# Fitting a nanobody to a DUF6881 domain

How can a binder cover oily side chains while satisfying the charged groups beside them? That is the problem at this site on a DUF6881 domain-containing protein from Thermoactinomycetaceae, where aromatic rings lie among acidic residues and a lysine. Every structure and outcome here is computed, and none rests on a binding measurement.

Target: MAKEIATFTYVSVDWIHSHPDEPYKFFCELDSQRYETRKLVFYKNEAVGYASEHVEHLDFLSPEPYPDDLQYIFDQSNDYEVFVGTEIGKEVFELLWDRYVK

Starting nanobody: QVQLVESGGGSVQAGGSLRLSCAASGKTSDVNAFGWFRQAPGKEREGVAALLKPIGRIYYADSVKGRFTVSLDNAKNTVYLQMNSLKPEDTALYYCAARLYSAGGWSSPDSVDYWGQGTQVTVSA

Numbering is sequential along each chain, with no antibody scheme. Replacements are always in the nanobody. Each mutant is built on and compared with the reference, the best design so far.

## G56S and S102A

Problem: Gly56 in CDR2 makes a backbone hydrogen bond to target Ser62. Ser102 in CDR3 bonds to target Glu81 through both backbone and side chain. What happens with serine at 56 and alanine at 102?

Solution: Predicted binding is essentially unchanged, and the reference stays. Both backbone bonds survive, and Ser56 adds packing on target Glu64. The lost hydroxyl bond may be dispensable or offset by other contacts.

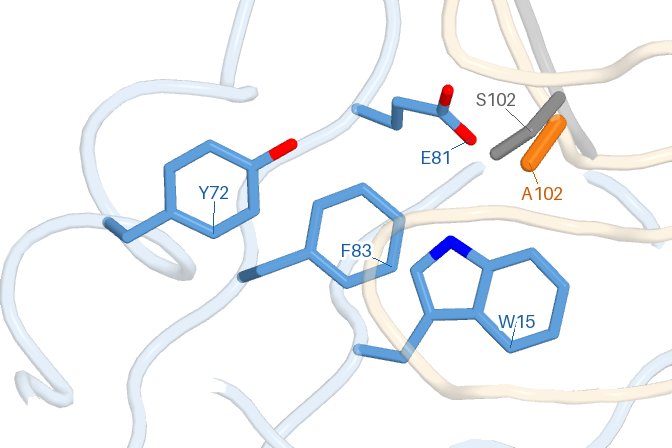
S102A beside target Trp15 and Glu81, with the old side chain gray, the new one orange and target residues blue. Here and below, any dashes link polar atoms that lie close in one sampled model; the discussion ignores those that don't recur across predictions.

## P54V

Problem: Pro54 in CDR2 rests on target Phe83. Does valine make a difference?

Solution: The prediction hardly moves, so proline remains. Valine touches target Gln76 as well as Phe83, but contacts elsewhere are both gained and lost, perhaps cancelling out.

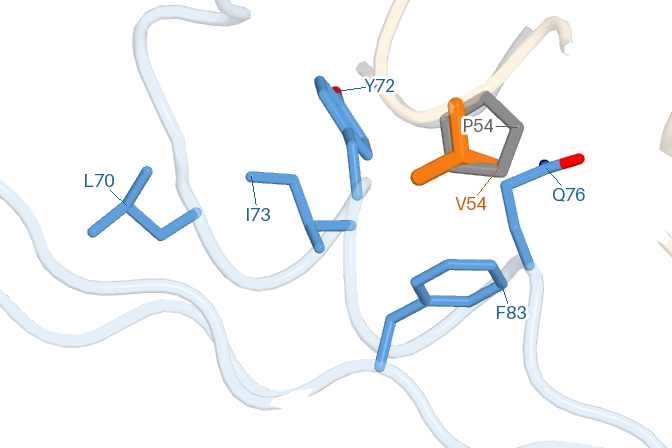
P54V with target Gln76 and Phe83.

## R57Y and S102A

Problem: Arg57 in CDR2 packs against target Trp15 and Pro23 and forms a salt bridge with Asp59, close to the positive Lys39. How does tyrosine fare here, with alanine replacing the Glu81-binding Ser102?

Solution: The pair is predicted to improve binding and becomes the reference. The pose shifts, with Tyr57 lying against target Pro23, Phe26 and Tyr43 and hydrogen bonding to Tyr43. Ala102 meets target Trp15. A neutral ring plausibly suits these neighbors and avoids repulsion from Lys39, though neither replacement is tested alone.

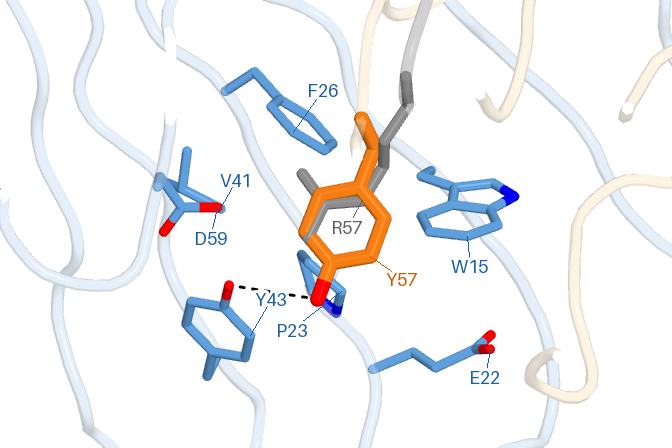
R57Y among target Pro23, Phe26, Tyr43 and Asp59.

## G104F

Problem: The backbone of Gly104 in CDR3 hydrogen bonds to target Glu22. What does a phenyl ring do here?

Solution: It is predicted to weaken binding and is dropped. Phe104 only grazes target His19 and Glu22, and the bond disappears. The close backbone approach may depend on having no side chain.

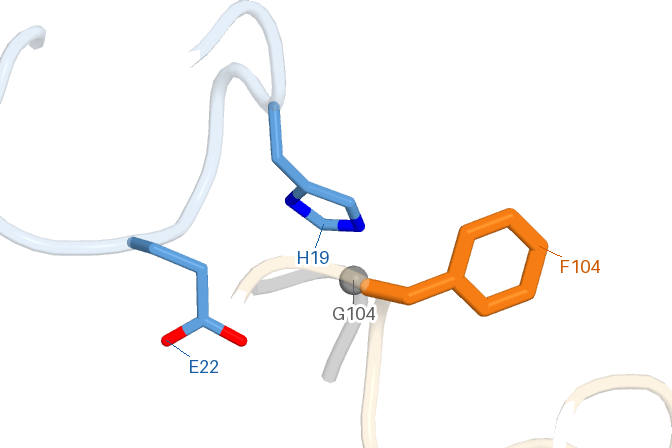
G104F near target His19 and Glu22.

## I58P

Problem: Ile58 in CDR2 leans on target Phe60. What follows from proline, which restricts the backbone?

Solution: Proline is predicted to strengthen binding, giving a new reference. It packs against target Pro63, while the nanobody's Ile55 gains target Tyr66 and a backbone bond to Ser62, giving up Trp15 and Phe83. A stiffer loop may seat its other residues better.

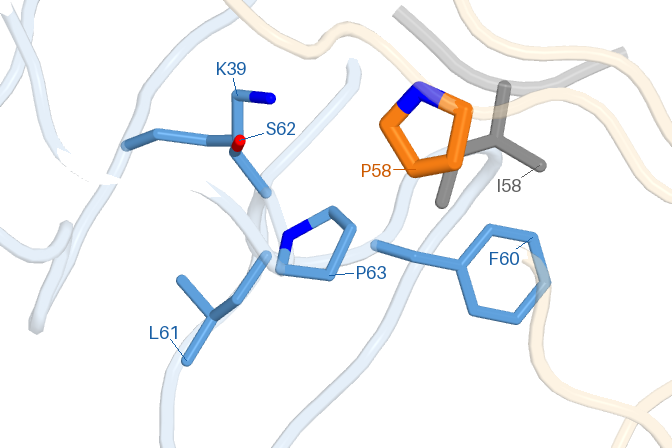
I58P with target Phe60 and Pro63.

## Y101N and A102P

Problem: In CDR3, Tyr101 covers target Asn78 and Tyr80, while Ala102 touches target Trp15 and bonds through its backbone to Glu81. How do asparagine and proline compare?

Solution: This mutant is predicted to impair binding severely and is discarded. Asn101 keeps only Tyr80. Pro102 finds other contacts but has no amide hydrogen to offer Glu81, and neighboring Ala103 leaves target Trp15 and His17. Either replacement could be responsible.

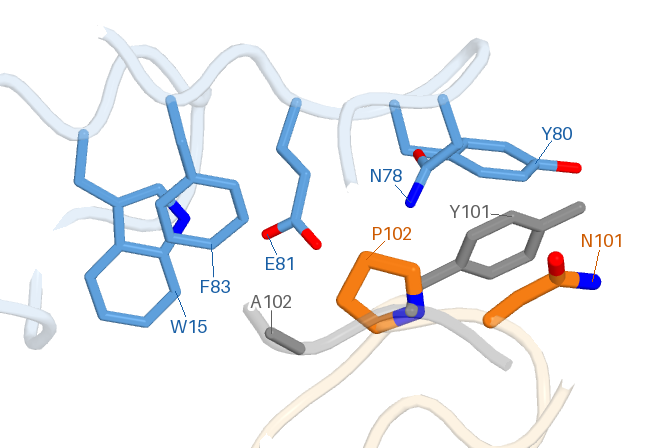
Y101N and A102P near target Asn78, Tyr80 and Glu81.

## V31H and I55S

Problem: Val31 in CDR1 just brushes target Gln76. Ile55 in CDR2 nestles among target Val13, Phe26, Tyr66 and Ile73, with a backbone bond to Ser62. What do histidine at 31 and serine at 55 bring?

Solution: Together they are predicted to weaken binding greatly, and the reference stands. The mutant cannot be placed reliably on the target. Small, polar serine would probably leave the oily pocket unfilled, although histidine may contribute too.

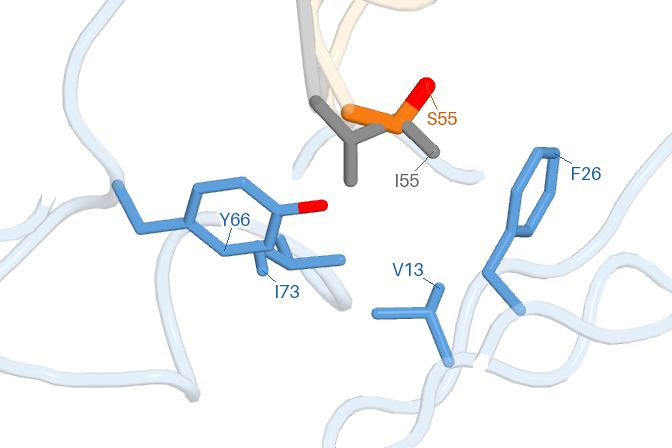
I55S, with the mutant laid onto the earlier design's pose, among target Val13, Phe26, Tyr66 and Ile73.

## Y101N, A102S and G105S

Problem: Tyr101 contacts target Asn78 and Tyr80, Ala102 contacts target Trp15 and Glu81, and Gly105 lightly touches target Glu22. What if all three CDR3 positions become polar?

Solution: The trio is predicted to impair binding sharply and is not kept. Asn101 retains Tyr80, Ser105 finds no lasting partner, and positions 102 and 103 both lose their backbone bonds to Glu81. Serine at 102 was tolerated earlier, so suspicion falls on Y101N, shared with the A102P mutant but never isolated.

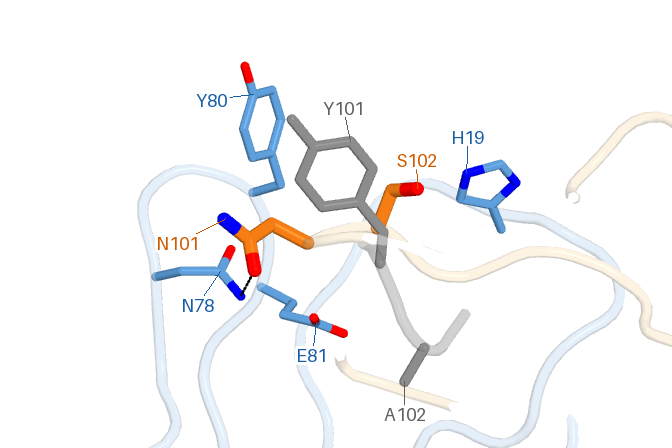
Y101N and A102S, with the old binder laid onto the new pose, near target Asn78, Tyr80 and Glu81.

## Y59T, A103P and G104S

Problem: Tyr59 in CDR2 and Gly104 in CDR3 both hydrogen bond to target Glu22. Ala103 fits against target Trp15, His17 and His19, its backbone bonded to Glu81. What comes of threonine at 59, proline at 103 and serine at 104?

Solution: The combination is predicted to weaken binding, so the reference holds. Thr59 has no consistent contact, Pro103 packs on target Tyr80 instead, and Ser104 skims His19. Losing three bonds to the glutamates is a likely cause.

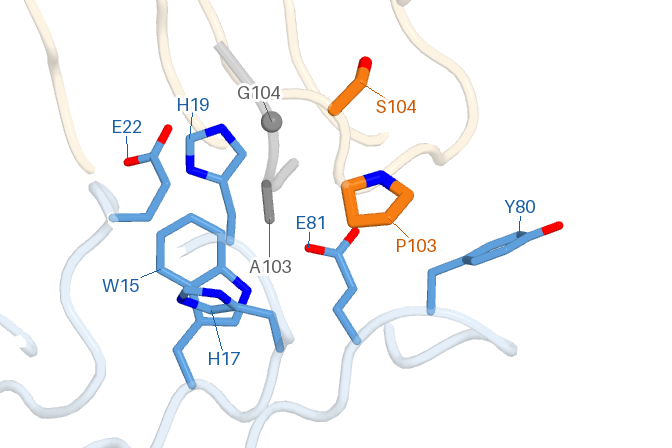
A103P and G104S near target Trp15, His19, Glu22 and Glu81.

## P54V with Tyr57, Pro58 and Ala102 in place

Problem: Pro54 now touches target Gln76 and Phe83. How does valine behave in this setting?

Solution: Here it is predicted to impair binding and is set aside. Valine adds target Ile73, but the nanobody's Asn32 and Tyr59 lose bonds to target Gln76 and Glu22, respectively. These losses may outweigh the extra packing.

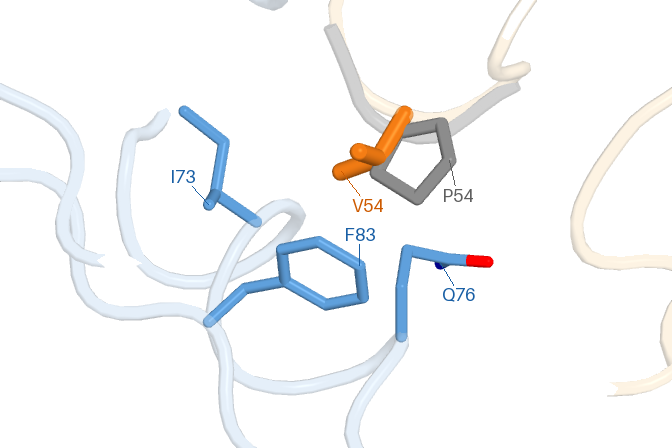
P54V against target Ile73, Gln76 and Phe83.

## N32Y

Problem: Asn32 in CDR1 hydrogen bonds to target Glu81 and the backbone of Gln76. What is the effect of tyrosine?

Solution: It is predicted to weaken binding drastically and is rejected. No dependable pose emerges, so contacts cannot explain the result. A broad, rigid ring may fit this polar spot poorly.

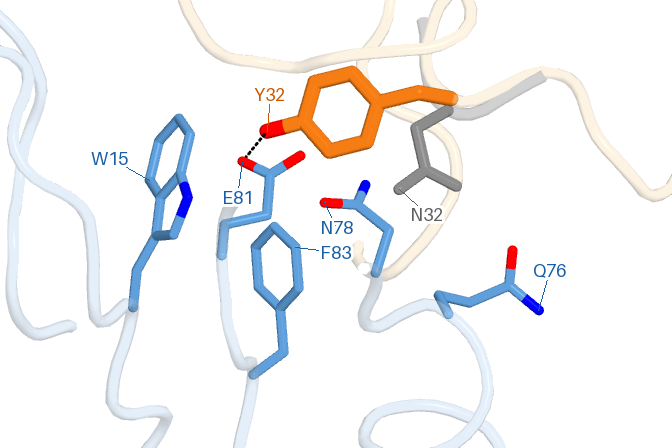
N32Y near target Gln76 and Glu81.

## N32R, P54V and G56S

Problem: Asn32 bonds to target Gln76 and Glu81, Pro54 packs on target Gln76 and Phe83, and Gly56 bonds to target Ser62. How do arginine, valine and serine perform in their places?

Solution: The mutant is predicted to improve binding and takes over as the reference. Arg32 loses the Glu81 bond but keeps the one to Gln76's backbone and packs against that residue, perhaps helped by its flexibility. Val54 adds target Ile73, and Ser56 adds Glu64. Since valine alone did not help, the gain appears to need one or both of its companions.

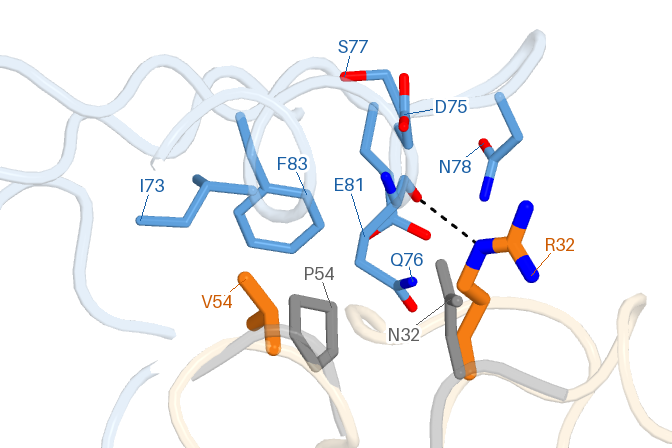
N32R and P54V with target Ile73, Gln76 and Phe83.

## Y57R, P58I and G104T

Problem: Tyr57 contacts target Pro23, Phe26, Lys39 and Val41 and hydrogen bonds to Tyr43 and Asp59. Pro58 lightly touches target Lys39 and Phe60 through Pro63, and Gly104 bonds to target Glu22. What if 57 and 58 revert and 104 becomes threonine?

Solution: These replacements are predicted to impair binding, and none is retained. Arg57 forms salt bridges with target Glu22 and Asp59 but leaves Phe26 and Val41. Ile58 packs on target Phe60 and Pro63, and Thr104 trades its bond for target Tyr80. The charge pairs apparently cannot repay the combined losses.

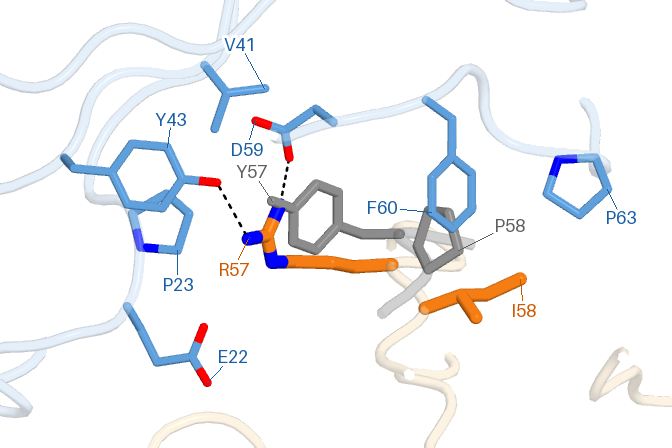
Y57R and P58I near target Glu22, Asp59, Phe60 and Pro63.

## A102L

Problem: Ala102 sits against target Trp15 and Phe83, its backbone bonded to Glu81. What does a larger hydrophobic side chain do?

Solution: Leucine is predicted to weaken binding, so alanine stays. Leu102 keeps those contacts, but neighboring Ala103 loses target Trp15, His17 and its own Glu81 bond. The added bulk probably displaces the loop.

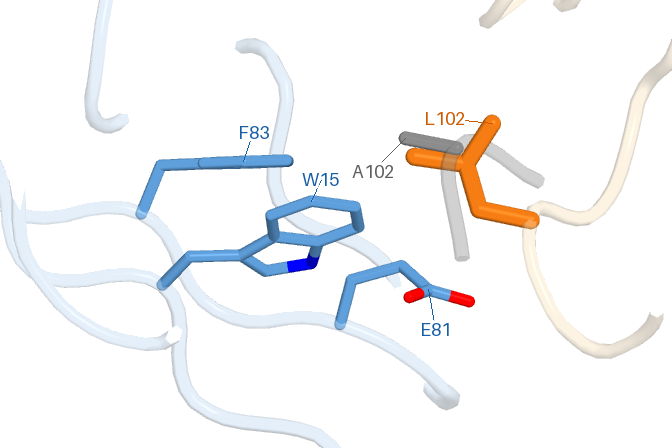
A102L beside target Trp15, Glu81 and Phe83.

## I55K

Problem: Ile55 packs against target Phe26, Tyr66 and Ile73 and bonds to Ser62. With target Glu64 nearby, how does lysine fare?

Solution: Lysine is predicted to impair binding heavily and is not adopted. It forms a salt bridge with Glu64 but abandons the pocket, and both it and Ser56 lose their bonds to target Ser62. A charge pair seems a poor exchange for buried hydrophobic surface.

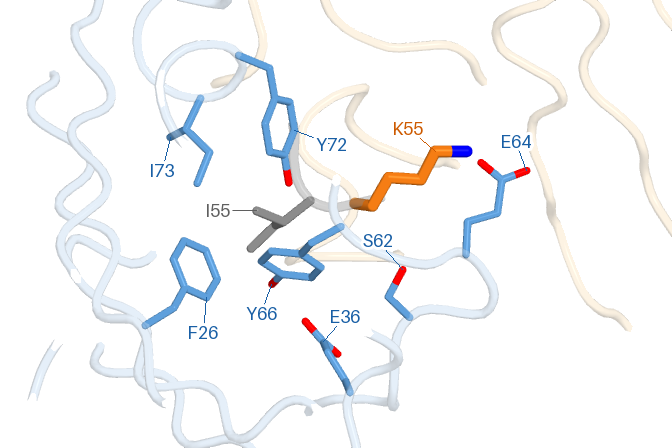
I55K with target Phe26, Glu64, Tyr66 and Ile73.

## K53R and I55W

Problem: Lys53 in CDR2 scarcely reaches target Gln76, while Ile55 occupies the pocket of target Phe26, Tyr66 and Ile73. What happens with arginine at 53 and tryptophan at 55?

Solution: The pair is predicted to weaken binding greatly, leaving the reference in place. Arg53 makes no stable contact. Trp55 touches target Val13, Tyr66 and Phe83 but misses Phe26 and Ile73, and the nanobody's Tyr57 and Tyr59 each lose a hydrogen bond. Tryptophan may be too large, though its effect is not isolated.

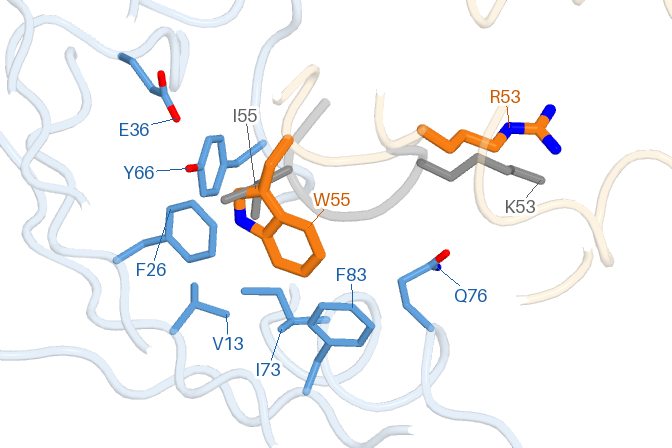
K53R and I55W near target Val13, Tyr66, Gln76 and Phe83.

## The resulting design

The best design carries N32R, P54V, G56S, R57Y, I58P and S102A. It is predicted to improve binding greatly over the start, with a confidently modelled interface.

Final nanobody: QVQLVESGGGSVQAGGSLRLSCAASGKTSDVRAFGWFRQAPGKEREGVAALLKVISYPYYADSVKGRFTVSLDNAKNTVYLQMNSLKPEDTALYYCAARLYAAGGWSSPDSVDYWGQGTQVTVSA

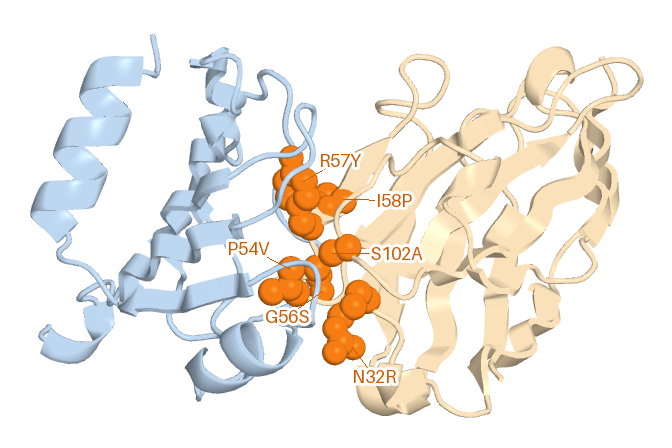
The final complex, with the target pale blue, the nanobody pale orange and side chains that differ from the start as orange spheres.

## What this target wants

In CDR2, the predictions favor a medium-sized hydrophobic residue at 55, with isoleucine against target Phe26, Tyr66 and Ile73. They also favor tyrosine at 57 beside target Phe26 and Tyr43, proline at 58, and Tyr59 bonded to target Glu22. Arg32 in CDR1, Val54 and Ser56 are supported as a group.

In CDR3, they favor Tyr101 over target Asn78 and Tyr80, followed by small residues. Ala102, Ala103 and Gly104 bring the backbone close to target Glu81 and Glu22.

They argue against tyrosine at 32, bulk or proline at 102 through 104, and trading hydrophobic packing for a salt bridge.